# Fitting a helical minibinder to MauL

A tryptophan on a loop of MauL, a methylamine utilization protein from Hyphomicrobiales, is the landmark of this site. An isoleucine follows it in the chain, and the nearby strands and loops supply a mix of polar, charged and hydrophobic side chains. Against this surface sits a helical minibinder of 74 residues. Nothing here is measured: every structure and every outcome is a computed prediction.

The target sequence is: MVMQTMLRVLTVSLAFALTSYALPAAADEFEVTIHHVELQDPGLKAKVGDAISFVNHADISHNLYLTYEDGQVETLDTQPPRTTKRTVLKRAGHVVVRCWIHPIIRMEFDVAAK

The starting binder is: DYRRKFREFLRIVQREGGDGFSPEQLRILAEFAEDEEFPENFREFVRFLLRQGGGSPSLKQQAIDIMRYFIEHA

Modelled complex:
Amino acid sequence: MVMQTMLRVLTVSLAFALTSYALPAAADEFEVTIHHVELQDPGLKAKVGDAISFVNHADISHNLYLTYEDGQVETLDTQPPRTTKRTVLKRAGHVVVRCWIHPIIRMEFDVAAK
Amino acid sequence: DYRRKFREFLRIVQREGGDGFSPEQLRILAEFAEDEEFPENFREFVRFLLRQGGGSPSLKQQAIDIMRYFIEHA
């Protein structure tokens, strides 16, 4: 009785632990640099769960935002010179990056499902 | 001349304080968004802000930063 009960608890715990340690596909990290009012697209081949770091090399501030294909907007807030804003891509589909203060800024890319 | 309206609005916002915009302040921002003399990107931001319910402290601060940018760099 006690021996079989311990074995069943250990078996369930091991299966739970293995399930809990199942690794998702590795997330990629991308860097997009901003020079004056231009985003340098590194040829993003991104998927849900990947991250982008926007690095402001300009001497002016930016206010970037992402519009996902479903219309959801993620704003990255005020980005002073020589600062980085990071986002994790949450939705698959076409994404447009724009700036709330510099209308010429536009970068587009597609996000694959995982 | 939209910059003068920004400065006047920001004085009201500073004087009244608070974590978000008041209902009256949101109505003023909505009027700015409908006025074609304001920068198009600012008008788009206000529409986004109103869709979010208009009042979070972070969106309020972002709006203030955007208006200050246009006052300084027009």

The tryptophan is target W100, and the binder meets it with helices 3 and 4. Each trial mutates the current lead, which is initially the starting design, and is judged against it.

## Trial 1: Q62R/Y69L

Both mutations are on helix 4. Binder Q62 hydrogen-bonds to target N63 and T75 and rests against D77, while binder Y69 lies against target I101 and hydrogen-bonds to H102. The predicted effect is negative, and the start remains the lead.

R62 forms a salt bridge with target D77, and L69 still touches I101, now joined by binder H73. But both positions lose their original hydrogen bonds, binder N41 leaves target W100, and binder D65 loses its hydrogen bond to target T78. The new charge pair apparently cannot cover these losses, though neither mutation can be blamed alone.

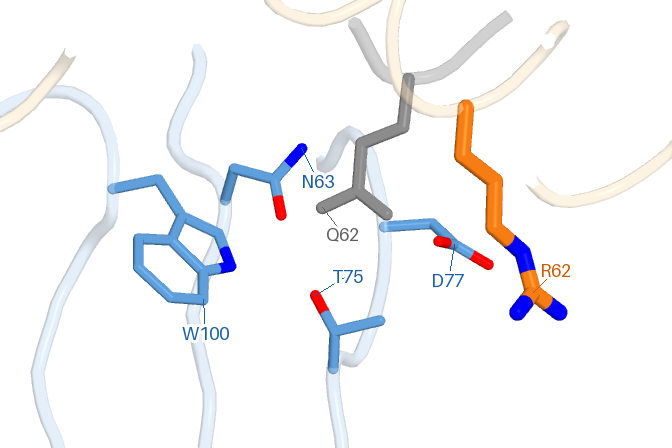
Q62R with target N63, T75, D77 and W100, showing the old side chain in gray, the new one in orange and the target residues in blue. Here and below, any dashes link polar atoms that lie close in one sampled model; the text counts only contacts that most of the models share.

## Trial 2: E44K/F48Y

On helix 3, binder E44 makes a salt bridge with target R98, and binder F48 nestles against target V73 and W100. Changing both has a strongly negative predicted effect, and the pair is dropped.

The binder can no longer be placed reliably. A lysine facing R98 would turn attraction into repulsion, and the tyrosine would bring a hydroxyl into a hydrophobic contact. Either could be responsible.

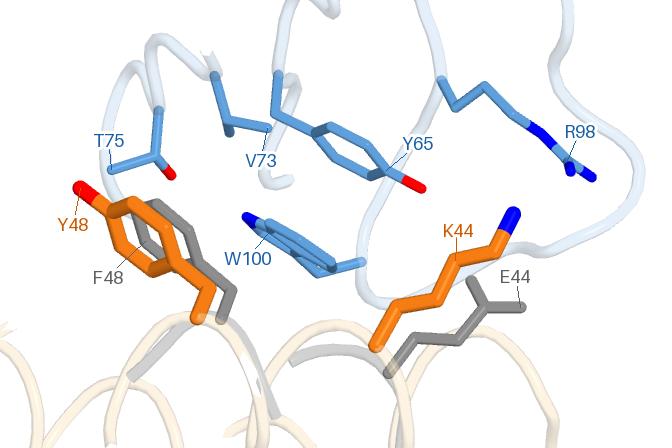
E44K/F48Y with target Y65, V73, T75, R98 and W100.

## Trial 3: F45I/Y69S

This trial replaces two aromatic rings: binder F45, which leans on target W100 from helix 3, and binder Y69, which meets target I101 and H102. The result is strongly negative in the prediction, so the lead is unchanged.

No trustworthy binding mode emerges. Isoleucine lacks a flat face to offer the tryptophan, and serine has little of tyrosine's reach, so together they probably leave this target loop poorly covered.

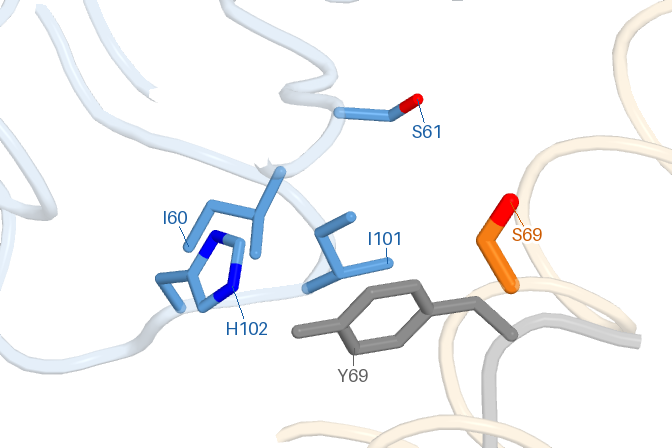
Y69S, with the variant laid onto the earlier design's pose, beside target I60, S61, I101 and H102.

## Trial 4: N41H

Binder N41, on helix 3, hydrogen-bonds to the backbone of target C99 and tucks against W100 and P103. Histidine here has a negative predicted effect and is not kept.

The variant's placement is uncertain. A backbone partner has little freedom to adjust, so a plausible reading is that the bulkier ring cannot put its polar atoms where the amide does.

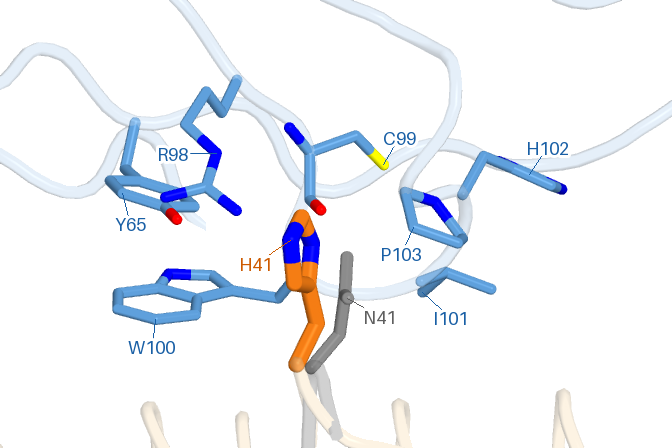
N41H among target Y65, R98, C99, W100, I101, H102 and P103.

## Trial 5: E44V/Q62D

Valine replaces binder E44, the partner of target R98, and aspartate replaces binder Q62, which contacts target N63, T75 and D77. The predicted effect is large and negative, and neither mutation goes forward.

The complex is too uncertain to read for contacts. Valine cannot form the salt bridge, and aspartate would put a negative charge close to target D77, so the electrostatics may suffer in both places.

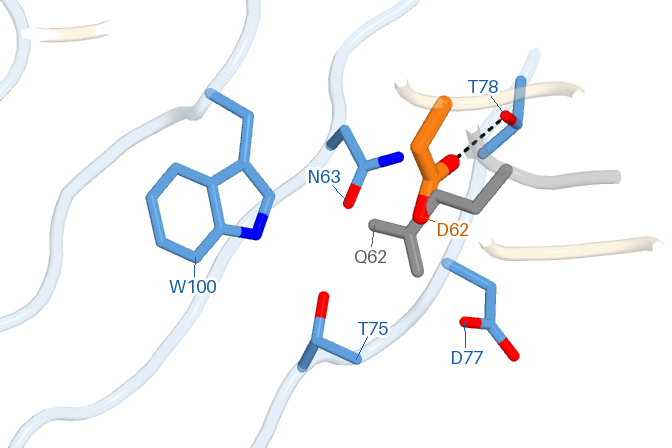
Q62D with target N63, T75, D77, T78 and W100.

## Trial 6: I66Y

Binder I66 projects from helix 4 toward target N63, W100 and I101. With tyrosine in its place, the prediction turns sharply negative, and isoleucine stays.

There is no dependable docked structure for this variant. The position lies in the middle of the interface, where a long, rigid phenol probably has too little room.

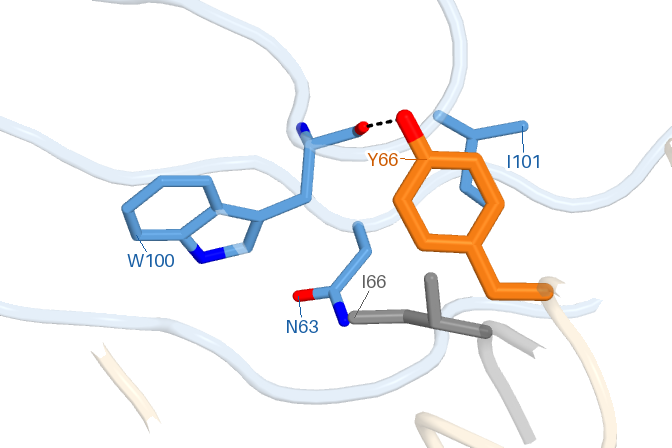
I66Y beside target N63, W100 and I101.

## Trial 7: K5H/N41S

Binder K5, on helix 1, has no consistent contact with the target, whereas binder N41 bonds to the backbone of target C99 and touches W100 and P103. Together the mutations have a negative predicted effect and are set aside.

H5 stays out of the interface. S41 still touches target W100 and hydrogen-bonds to its backbone, but gives up C99 and P103. Serine may be too short to do the asparagine's job, although a contribution from K5H cannot be excluded.

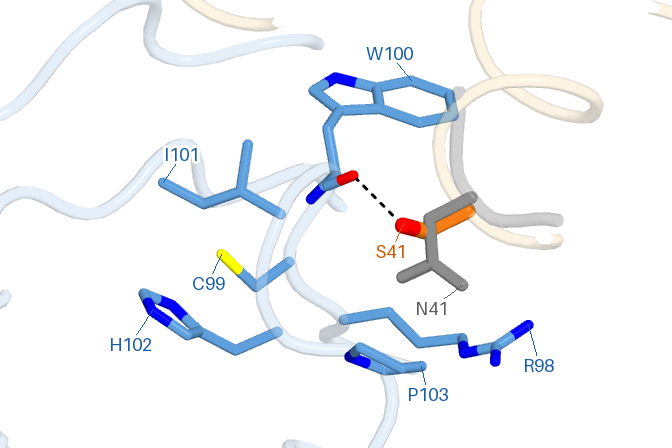
N41S with target R98, C99, W100, I101, H102 and P103.

## Trial 8: F48I

The ring of binder F48, which spans target V73 and W100, becomes a branched aliphatic side chain. This single change is strongly negative in its predicted effect, and the lead keeps F48.

The binder finds no well-defined position. Since isoleucine is also hydrophobic, the likely lesson is that the reach and flat shape of the ring matter here.

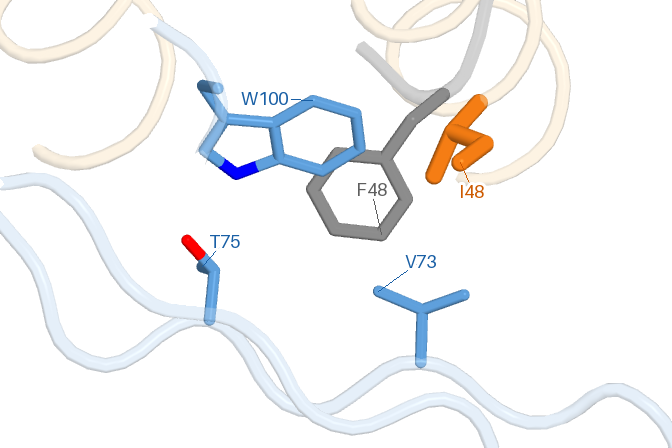
F48I facing target V73, T75 and W100.

## Trial 9: I28Q/D65E

Binder I28, on helix 2, makes no regular target contact. Binder D65, on helix 4, sits against target T78 and hydrogen-bonds to it. The predicted effect of the pair is negative, leaving the lead as it is.

Q28 remains outside the interface. E65 keeps the hydrogen bond but loses the close packing with T78, and its carboxylate lies near that of target D77. Poorer fit or repulsion could contribute, as could an effect of I28Q on the binder's own fold.

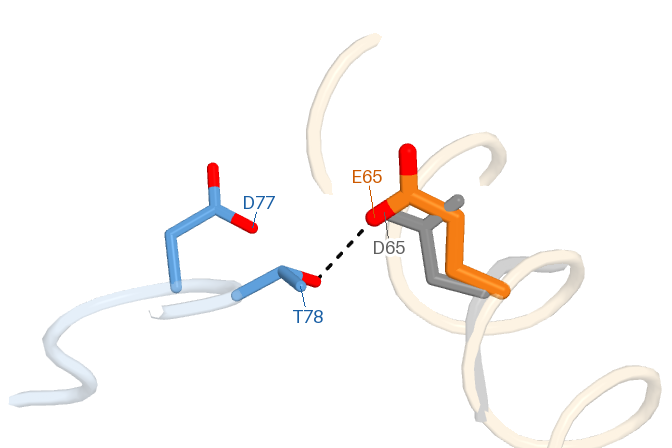
D65E next to target D77 and T78.

## Trial 10: F48H

Histidine now takes the place of binder F48 against target V73 and W100. The prediction comes out negative, and the mutation is discarded.

Again the binding mode is unresolved, but the penalty is smaller than with isoleucine. A flat ring may preserve part of what phenylalanine offers, while being too small and polar to replace it.

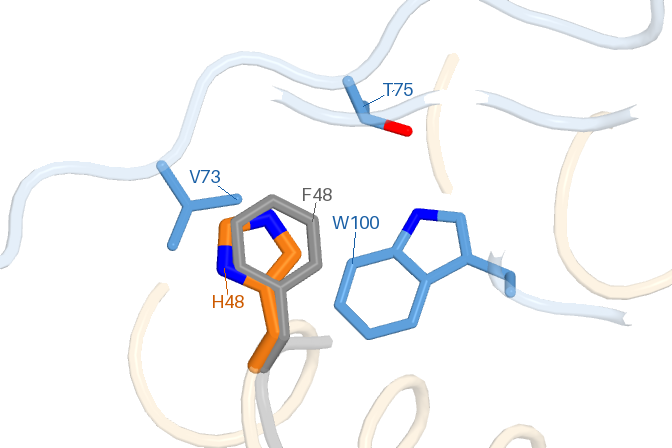
F48H with target V73, T75 and W100.

## Trial 11: Y69W

Binder Y69 covers target I101 and hydrogen-bonds to H102, and tryptophan is likewise an aromatic with a hydrogen-bond donor. Its predicted effect is negative, so tyrosine is retained.

The new contacts cannot be assigned with confidence. The indole is wider and carries its donor in a different place, which probably makes it hard to satisfy I101 and H102 together.

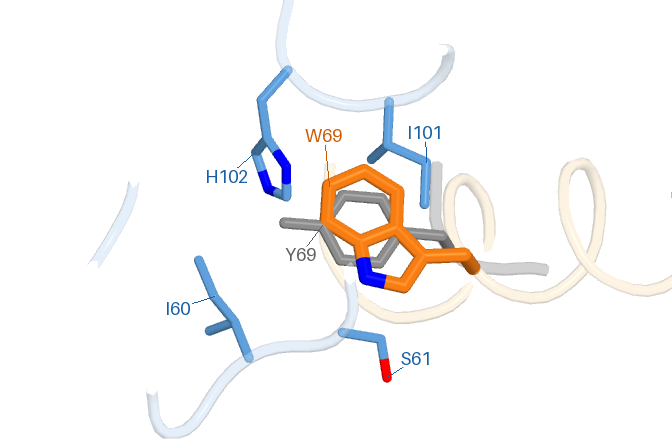
Y69W near target I60, S61, I101 and H102.

## Trial 12: I12Q/Q14R

Binder I12 and Q14 belong to helix 1, and neither is in steady contact with MauL. The predicted effect is positive, and the double mutant becomes the current lead.

Neither new side chain engages the target. The only change at the interface is that binder D65 comes close to the like charge of target D77, so the contacts do not explain the gain.

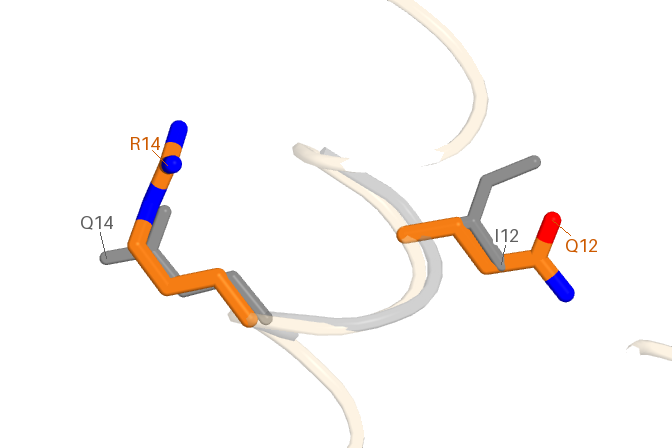
I12Q/Q14R, with no target residue close enough to be drawn.

## Trial 13: E44W

In the new lead, tryptophan replaces binder E44, the salt-bridge partner of target R98. A large negative effect is predicted, and glutamate stays.

W44 only grazes target W100, and the salt bridge is gone. With position 44 changed alone, this is the clearest suggestion that the charge pair matters, though the added bulk may also hurt. It fits the poor showing of the variants carrying E44K and E44V.

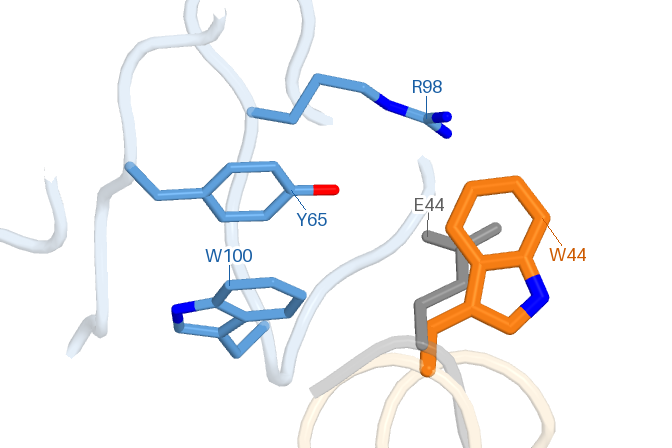
E44W with target Y65, R98 and W100.

## Trial 14: F38I

Binder F38 lies in the loop before helix 3 and has no persistent target contact. Isoleucine here gives a positive predicted effect and joins I12Q/Q14R in the current lead.

I38 does not engage the target either, and binder Q62 loses its hydrogen bond to target N63. Nothing in these contacts accounts for the improvement, which might arise in how the loop sits within the binder.

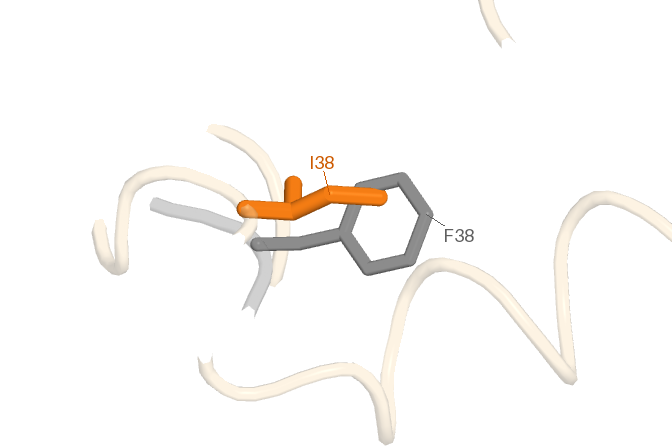
F38I, with no target residue near enough to show.

## Trial 15: N41Y/I66M

Binder N41 holds the backbone of target C99 and touches W100 and P103, while binder I66 meets target N63, W100 and I101. For this pair the predicted effect is strongly negative, and the current lead stands.

The complex has no reliable geometry. Tyrosine may be too large for position 41, as histidine seems to be, but the flexible methionine could carry its own cost.

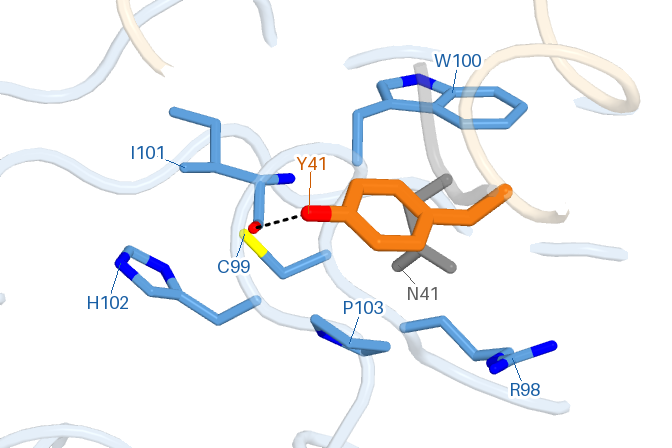
N41Y among target R98, C99, W100, I101, H102 and P103.

## Trial 16: N41Y/Q62N

The same replacement of binder N41, beside target C99, W100 and P103, is paired with a shorter amide at position 62. In the current lead, binder Q62 hydrogen-bonds to target T75 and touches D77. The predicted outcome is again strongly negative, and both mutations are left behind.

Placement is once more uncertain. N41Y is the common suspect in this trial and the previous one, but it is not tested alone, so the effect of Q62N remains open.

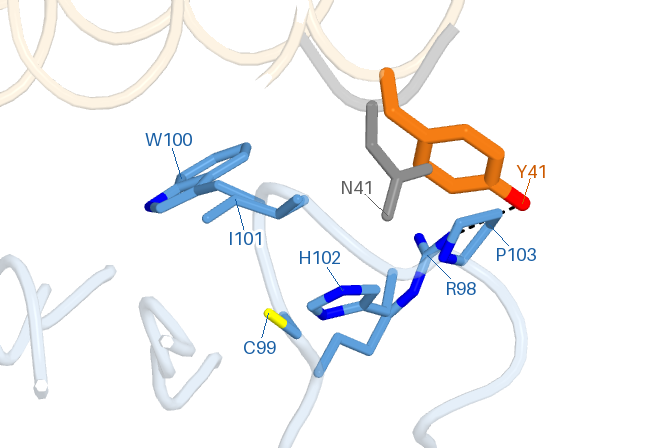
N41Y in this variant, with target R98, C99, W100, I101, H102 and P103.

## Trial 17: F70Y

Binder F70, on helix 4, rests on target I101, and the mutation adds a hydroxyl to its ring. The predicted effect is negative by a wide margin, so phenylalanine remains.

Y70 keeps the I101 contact and hydrogen-bonds to the backbone of target W100 and I101, while binder F48 gains contact with target T75. These apparent gains do not explain the result. Perhaps stripping water from the hydroxyl and accommodating it costs more than the new bonds return.

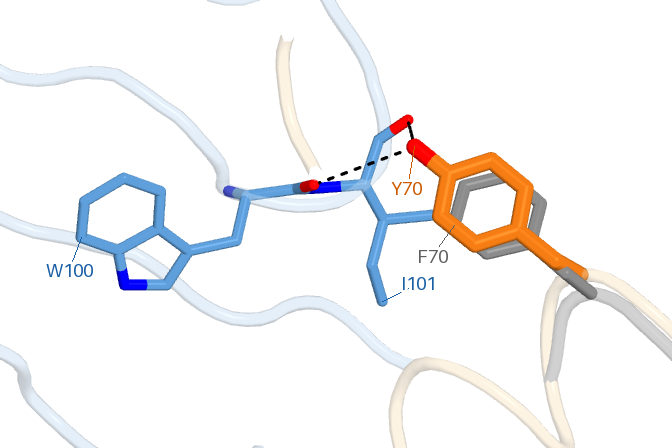
F70Y against target W100 and I101.

## Trial 18: G20V/A74Q

Binder G20 is in a loop and binder A74 ends the chain, both without lasting target contacts. Their joint predicted effect is positive, and both mutations enter the current lead.

V20 and Q74 stay out of the interface, but binder Q62 regains its hydrogen bond to target N63. The benefit is presumably indirect, possibly through a less flexible loop, and cannot be assigned to either mutation.

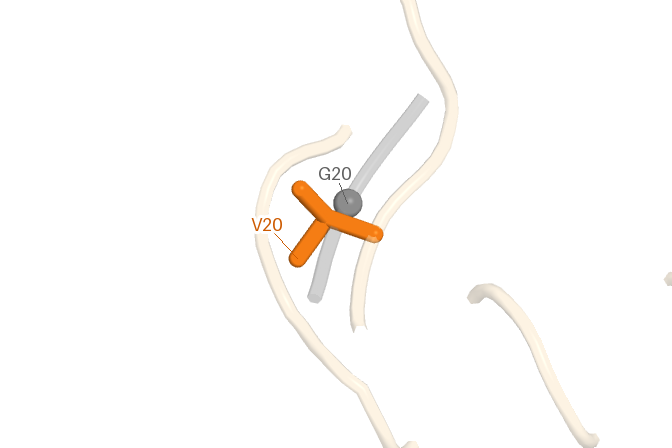
G20V, with no target residue within drawing distance.

## Trial 19: Q62S

Binder Q62 now hydrogen-bonds to target N63 and T75 and lies against D77. Shortening it to serine has a positive predicted effect, and the mutation is carried forward.

S62 keeps the bond to target N63 and exchanges T75 for a hydrogen bond to D77. Binder I66 loses contact with target W100. A small, neutral hydroxyl probably suits this polar patch because it can donate to the carboxylate with little side-chain motion to give up. Arginine, aspartate and asparagine appear here only alongside other mutations, so they cannot be compared cleanly with serine.

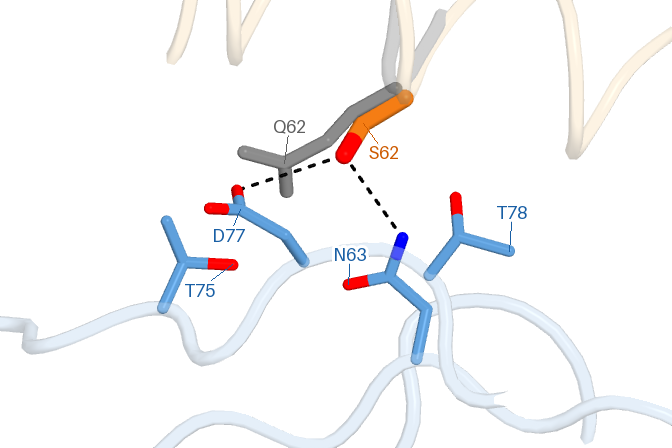
Q62S with target N63, T75, D77 and T78.

## The resulting design

The best design overall carries I12Q/Q14R/G20V/F38I/Q62S/A74Q. Relative to the start, the predicted effect is strongly positive, and the interface is modelled with confidence. Of the mutated residues, only S62 contacts the target consistently.

Its sequence is: DYRRKFREFLRQVRREGGDVFSPEQLRILAEFAEDEEIPENFREFVRFLLRQGGGSPSLKQSAIDIMRYFIEHQ

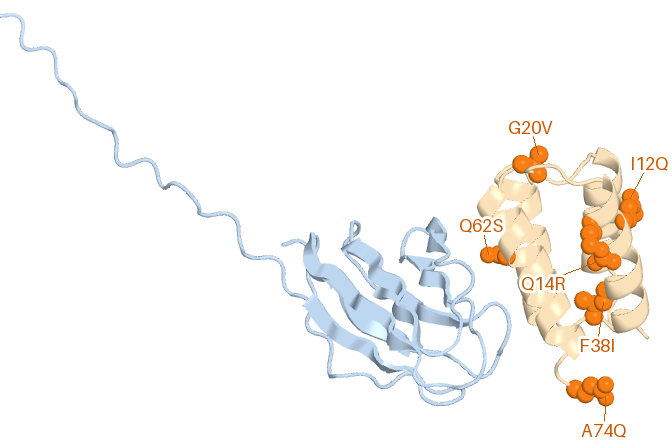
The whole final complex, with the target in pale blue, the binder in pale orange and the side chains that differ from the start as orange spheres.

## What MauL wants from a binder

The predictions favor closely fitted hydrophobic side chains around target W100 and I101. Binder F45 and F48 meet the tryptophan, with F48 also reaching target V73, while binder I66, Y69 and F70 gather around the isoleucine. Y69 also touches target I60 and hydrogen-bonds to H102. Single mutations support phenylalanine at 48 and 70, isoleucine at 66 and tyrosine at 69, whereas the case for F45 rests on a double mutant.

Around this core, they favor polar side chains of the appropriate length. Binder N41 bonds to the backbone of target C99 and, in the final model, to R98. Binder E44 pairs with target R98, binder S62 bridges target N63 and D77, and, on less direct evidence, aspartate suits binder position 65 opposite target T78. Mutations away from the interface can also help, for reasons the contacts leave unclear.

The predictions argue against removing the negative charge at binder position 44, putting a bulky ring at 41 or 66, enlarging the ring at 69, and making 48 aliphatic or polar. They also disfavor a hydroxyl at 70, even though it forms new hydrogen bonds in the model.